Engineer: The target is a bacterial TfoX N-terminal domain-containing protein.

Target sequence: MARTDSFVEYTVELLEKLGPVKSRSMFGGWGLYLGGRMFGLIGGGQLFLKVDDVTKPDFQAAGCRPFIYEGMKTPVEMGYWTPPADAADDAYALLPWARKAVDAANRAAVKKAQKTTRKKAPAKKRTSRVKPS

Starting binder: MSKMERLLAEMMDNFEITEDELKVYKSYHRKAKRLGLSQRDIKTIFFLVMLEVPEGDLERMRAHMEKFIKEVLQ

Co-folded model of the target and the binder:
């Protein structure tokens, strides 16, 4: 079928060197996951990779462009960027950019887990009140 | 199942969401509904916030919520 699904399948195959990448339909597009963490998205037949402050200079220097969501009154520049044009259809060239995206996703998840752990610190005081369970 | 519960379930299918994040989403669902936003607009805002604040910083989440709600209401 000449639908977004075939581009999704192609993209997942192109990214196989990362590991068992999963795709999931989401919000007018597709999310790309490794280990349950979203590292990329597909919108309008274009791959976008997760970027954070650590990797943004690399993407900028390579001429990559951010995903611009235009469904709001003011366009929203998202933290997902194209890979370099010369890497977009080459699994070996794409791999280092995809790894940067996975690393960015993992950094966000670690920060979120640290907030959850910090929030559990008071549980020690609740336990010291000898509440049976 | 309420409209809020359906939206949050869909979000949990796509993202790891903490209890603190859920509280923010629930609070803003009530606020957005009071302000007359459609469920489609609420869903759009919630997904945008999750994509923009994947690390779960609650202050940044609230700031994005307020910004997007204001834009829809203008």
């Amino acid at each position: 079928m000449a639908r977004t699904d075939s581009f999704v399948e192609y993209t997942v195959e192109l990214l196989e060197k990362l590991g068992p990448v999963k795709s999931r339909s989401m919000f007018g597009g597709w999310g790309l996951y490794l280990g349950g963490r979203m590292f990329g998205l597909i919108g309008g037949g274009q791959l976008f990779l997760k970027v954070d402050d650590v990797t943004k200079p690399d993407f900028q220097a390579a001429g990559c462009r951010p995903f611009i969501y235009e469904g709001m009154k003011t366009p929203v520049e998202m933290g997902y960027w194209t890979p370099p044009a010369d890497a977009a259809d080459d699994a070996y060239a794409l791999l280092p950019w995809a790894r940067k995206a996975v690393d960015a996703a993992n950094r966000a998840a670690v920060k979120k887990a640290q907030k959850t752990t910090r929030k559990k610190a008071p549980a020690k005081k609740r336990t010291s009140r000898v509440k049976p369970s | 199942m309420s409209k809020m519960e359906r939206l949050l379930a869909e979000m949990m299918d796509n993202f790891e969401i903490t209890e603190d994040e859920l509280k923010v989403y629930k609070s803003y669902h009530r606020k957005a509904k009071r302000l007359g936003l459609s469920q489609r607009d609420i869903k759009t805002i919630f997904f945008l916030v999750m994509l923009e604040v994947p690390e779960g910083d609650l202050e940044r989440m609230r700031a994005h919520m307020e910004k997007f709600i204001k834009e829809v209401l203008q």

Analyst: Every effect described here rests on a model's rating of a predicted interface, so structures and outcomes alike are computed, not measured.

Engineer: With the starting binder as the template, what does E71K do? Binder E71, in helix 4, only grazes target M72, K73 and T74.

Analyst: The candidate scores far below the template and cannot be placed reliably. A positive charge may be unwelcome beside target K73.

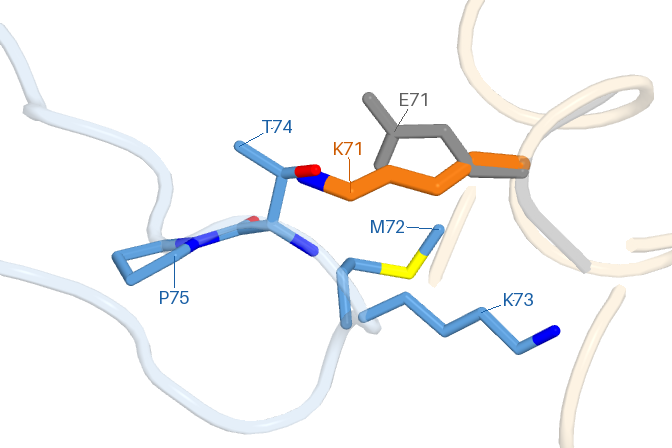
E71K overlaid on the template's pose, with the old side chain gray, the new one orange, and target M72, K73, T74 and P75 blue. Here and below, any dashes link polar atoms that lie close in one sampled model; the text counts only contacts that most of the models share.

Engineer: And an uncharged residue there, E71V?

Analyst: Predicted affinity decreases sharply. Valine rests against target M72 and T74. Binder D13 trades its salt bridge with target R24 for a backbone hydrogen bond, and binder D20 loses target K119. The local contacts don't explain the drop.

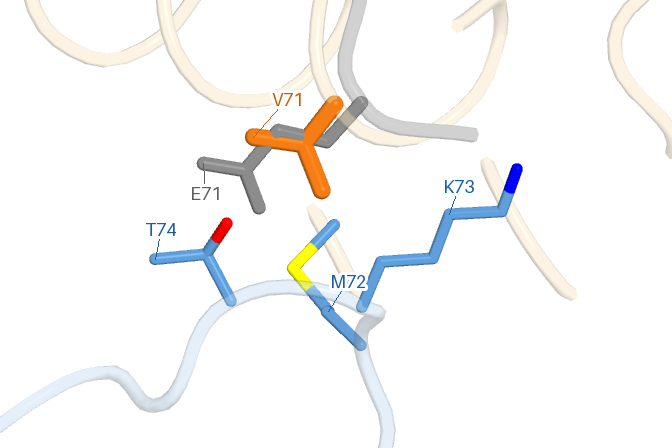
E71V beside target M72, K73 and T74.

Engineer: Binder E52, in helix 3, touches target M78 and hydrogen-bonds to the backbone of G79. What about E52F?

Analyst: It ranks much lower. The ring lies against target V76, E77 and M78, but the hydrogen bond goes, and binder P54 loses target K50. Phenylalanine may be too bulky or rigid here.

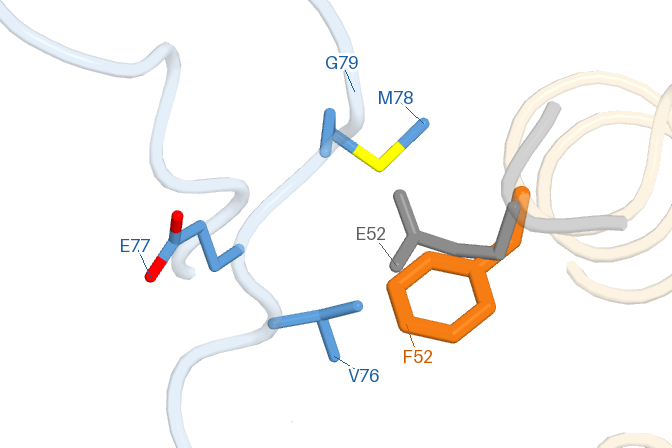
E52F with target V76, E77, M78 and G79.

Engineer: Binder M50, in helix 3, brushes target K112, while binder F68, in helix 4, sits against target M72 and V76. How does M50V+F68V fare?

Analyst: The modelled interaction gets far weaker, with no dependable binding geometry. Shrinking F68 plausibly removes hydrophobic packing, though neither substitution is tested alone.

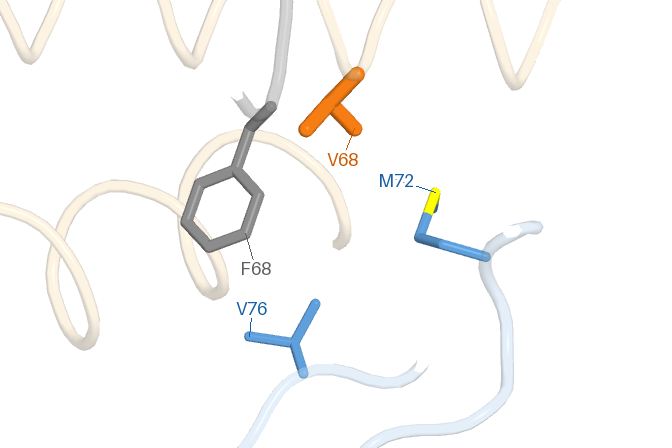
F68V near target M72 and V76.

Engineer: D57E+E71N alters a binder loop residue salt-bridged to target K115, along with the glutamate near target K73. What happens?

Analyst: The pair is predicted to be very damaging. The binder's placement is uncertain, and the effects of lengthening one acid and neutralizing the other cannot be separated.

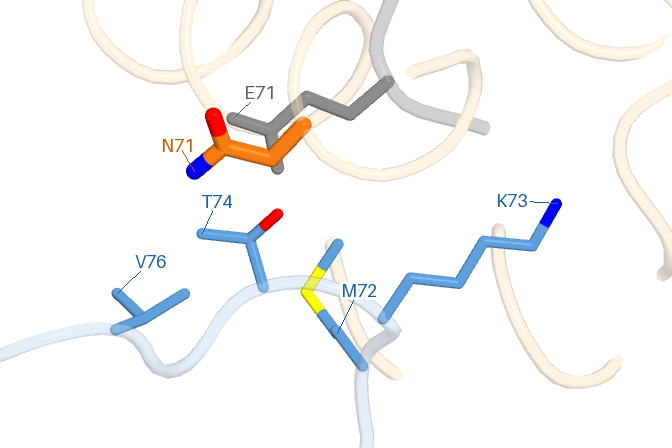
E71N with target M72, K73, T74 and V76.

Engineer: Binder G56, in the loop after helix 3, lightly touches target K112 and K115. What does G56Y give?

Analyst: It scores below the template. Tyrosine leans on both lysines, but binder D20, E21 and E52 lose packing against target K119, K112 and M78, respectively. Accommodating the ring may shift the rest of the interface.

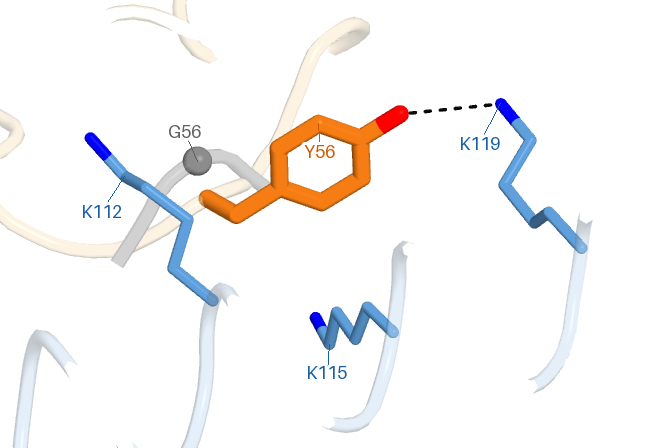
G56Y among target K112, K115 and K119.

Engineer: In the same loop, binder E55 lies against target K111. What about E55A?

Analyst: Predicted affinity decreases greatly, and no clear pose emerges. This lysine-rich target helix probably favors a negative charge nearby.

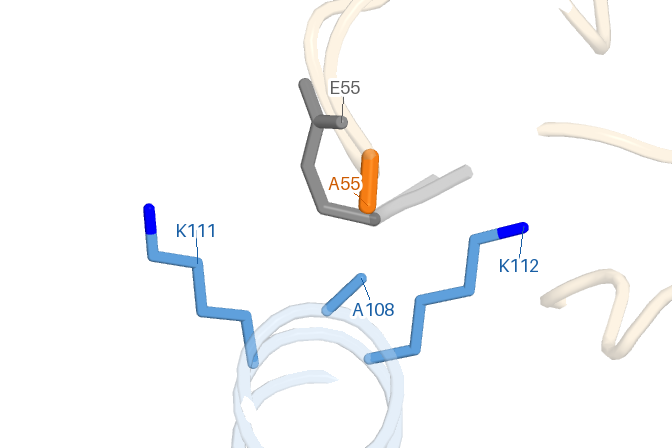
E55A beside target A108, K111 and K112.

Engineer: Binder E21, in helix 2, packs against target K112 and forms a salt bridge with it. How does E21G compare?

Analyst: It ranks far lower, without a trustworthy pose. Glycine removes the charge and tends to destabilize helices, and either could contribute.

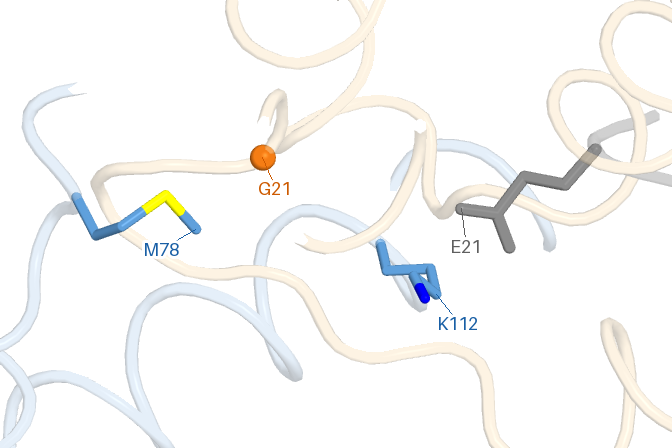
E21G overlaid on the template's pose, near target M78 and K112.

Engineer: Back at binder E71, on the edge of target M72, K73 and T74, what does E71L do?

Analyst: The modelled interaction gets much weaker, and the arrangement is unresolved. This template seems to depend on the glutamate more than its faint contacts suggest.

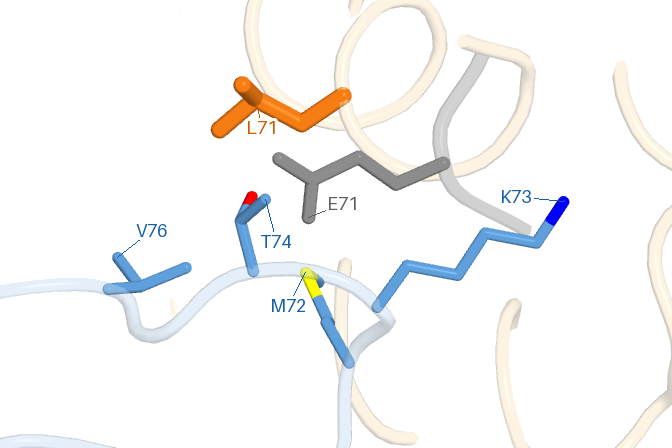
E71L beside target M72, K73, T74 and V76.

Engineer: And E21Y, at the binder's salt bridge to target K112?

Analyst: That is predicted to be highly damaging, again with uncertain placement. Since both glycine and tyrosine fare poorly, the lost charge is the likely common cause.

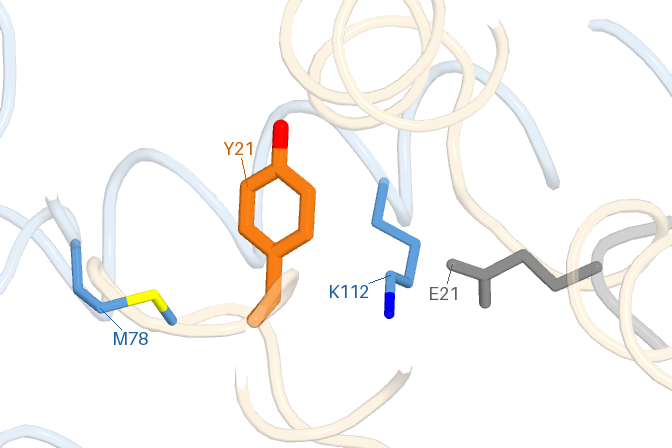
E21Y overlaid on the template's pose, with target M78 and K112.

Engineer: E55D shortens the binder side chain resting on target K111. Where does it land?

Analyst: It scores above the template and takes its place. D55 touches target A108 and K111 and makes a backbone hydrogen bond to K115. Binder D13 loses its salt bridge to target R24, and binder T44 loses target F27. The shorter acid may seat the loop closer while keeping the charge.

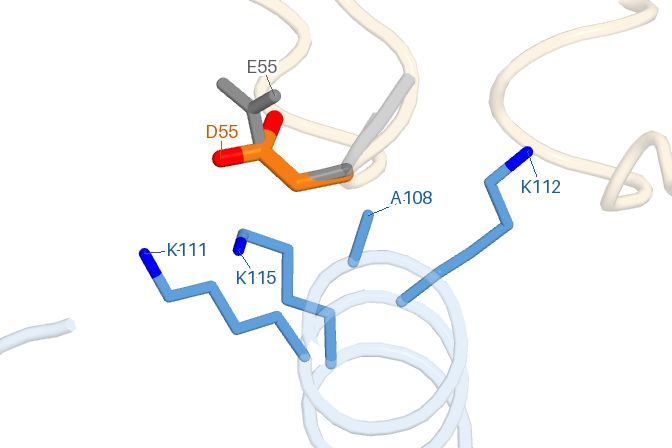
E55D with target A108, K111, K112 and K115.

Engineer: In helix 3, binder L48 nestles among target Y69, M72 and M78, and binder E52 contacts target M78 and G79. What about L48M+E52F?

Analyst: The candidate ranks far lower and has no reliable pose. E52F alone scores poorly on the starting binder and may be responsible, so the effect of L48M remains unknown.

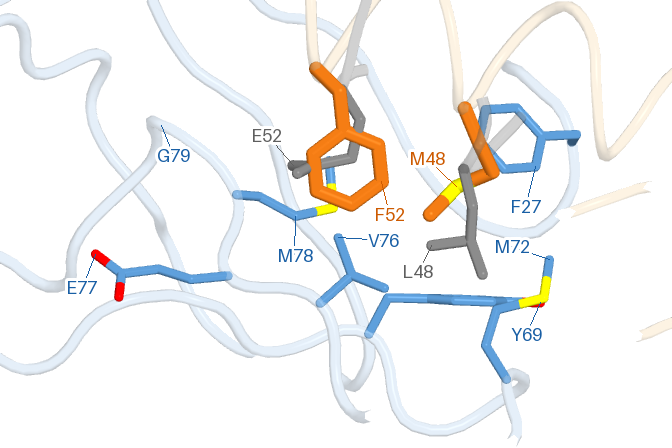
L48M+E52F amid target F27, Y69, M72, V76 and M78.

Engineer: Binder loop residue P54 touches target A108 and makes a backbone hydrogen bond to target K112. What does P54D do?

Analyst: Predicted affinity increases, and this becomes the template. D54 exchanges those contacts for a salt bridge with target K50, probably the source of the gain. Binder N14, T44 and L51 also pick up packing against target M26, F27 and L41, respectively.

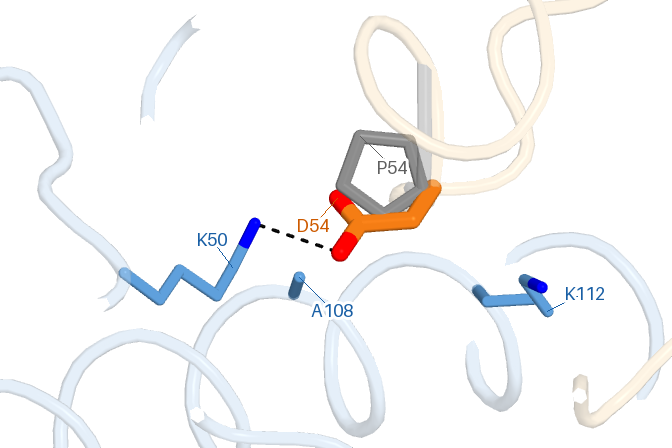
P54D near target K50, A108 and K112.

Engineer: Binder M50 skims target K112, and binder E52 still touches target M78 and hydrogen-bonds to G79. How does M50A+E52L fare?

Analyst: The modelled interaction gets stronger, so both substitutions join the template. A50 has no consistent target contact, L52 lies against target V76 and M78, and binder L51 loses target M38. Leucine may fit this hydrophobic patch better than the larger phenylalanine, but either substitution could account for the gain.

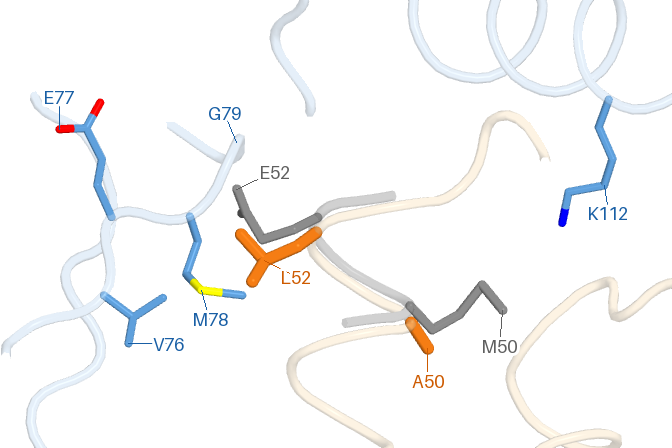
M50A+E52L with target V76, E77, M78, G79 and K112.

Engineer: Binder L51, in helix 3, sits against target L41, M78 and Y80. Binder D55 touches target A108 and K111, with backbone hydrogen bonds to K112 and K115. What about L51R+D55P?

Analyst: It scores far below the template. R51 touches target M26 and M78, and P55 only target K112. Binder F15 and E21 lose packing against target M38 and K112. A charge in a hydrophobic patch could be costly, as could losing the loop's acid and hydrogen bonds.

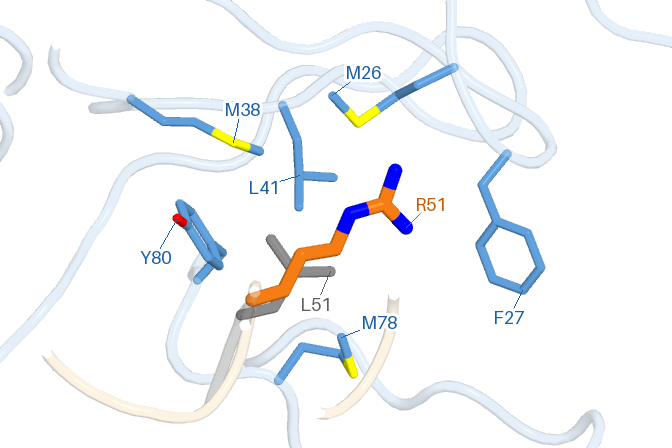
L51R among target M26, F27, M38, L41, M78 and Y80.

Engineer: What does G56Q do, where the binder's glycine just reaches target K112 and K115?

Analyst: It is predicted to be tolerated, ranking about level, and the template keeps glycine. Q56 packs against target K112 and hydrogen-bonds to its backbone and to T116, while binder K67 gains a hydrogen bond to target T74. However, target K112 loses its packing with binder E21 and its backbone bond with binder D55, so gains and losses may cancel.

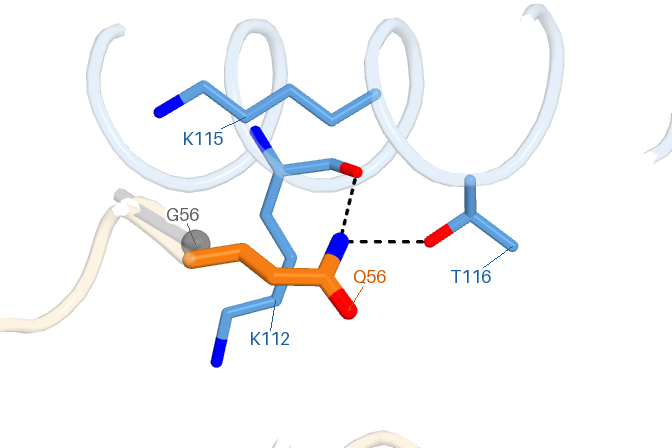
G56Q beside target K112, K115 and T116.

Engineer: Binder E71 now rests on target T74 and hydrogen-bonds to it and to the backbone of K73. What does E71V do on this template?

Analyst: Predicted affinity is essentially unchanged, and E71 stays. Valine gives up those bonds and touches target M72. The same substitution ranks far lower on the starting binder, so perhaps better anchoring elsewhere makes this edge less critical.

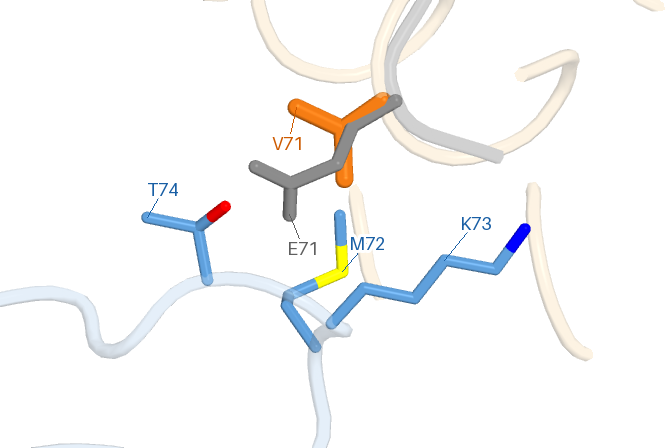
E71V with target M72, K73 and T74.

Engineer: Which candidate ranks highest overall?

Analyst: The template carrying M50A+E52L+P54D+E55D, which scores far above the start and has a confidently predicted interface.

Its sequence: MSKMERLLAEMMDNFEITEDELKVYKSYHRKAKRLGLSQRDIKTIFFLVALLVDDGDLERMRAHMEKFIKEVLQ

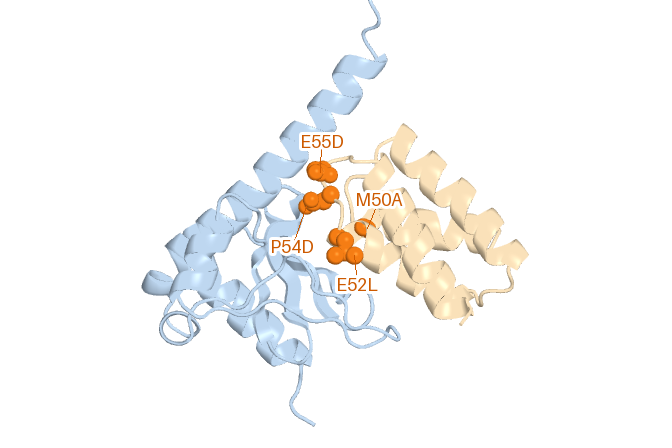
The whole final complex, with the target pale blue, the binder pale orange, and side chains that differ from the start as orange spheres.

Engineer: What does this target want from a binder?

Analyst: The predictions favor a hydrophobic core flanked by acids. Binder T44, F47, L48, L51 and L52 cover target M26, F27, L41, Y69, M72, V76, M78 and Y80, with binder F15 and F68 extending that surface. Leucine at binder position 52 is favored together with alanine at 50.

Around the core, the predictions favor acids facing the target's lysines: binder E21 at target K112, binder D54 at target K50, and binder D55 beside target K111, where aspartate outranks glutamate.

They disfavor removing the acid at binder position 21 or 55, phenylalanine at 52 and tyrosine at 56. Arginine at 51 and valine at 68 also look risky, though each appears only in a pair. Glutamate is the safest choice at 71, where tolerance for valine depends on the rest of the binder.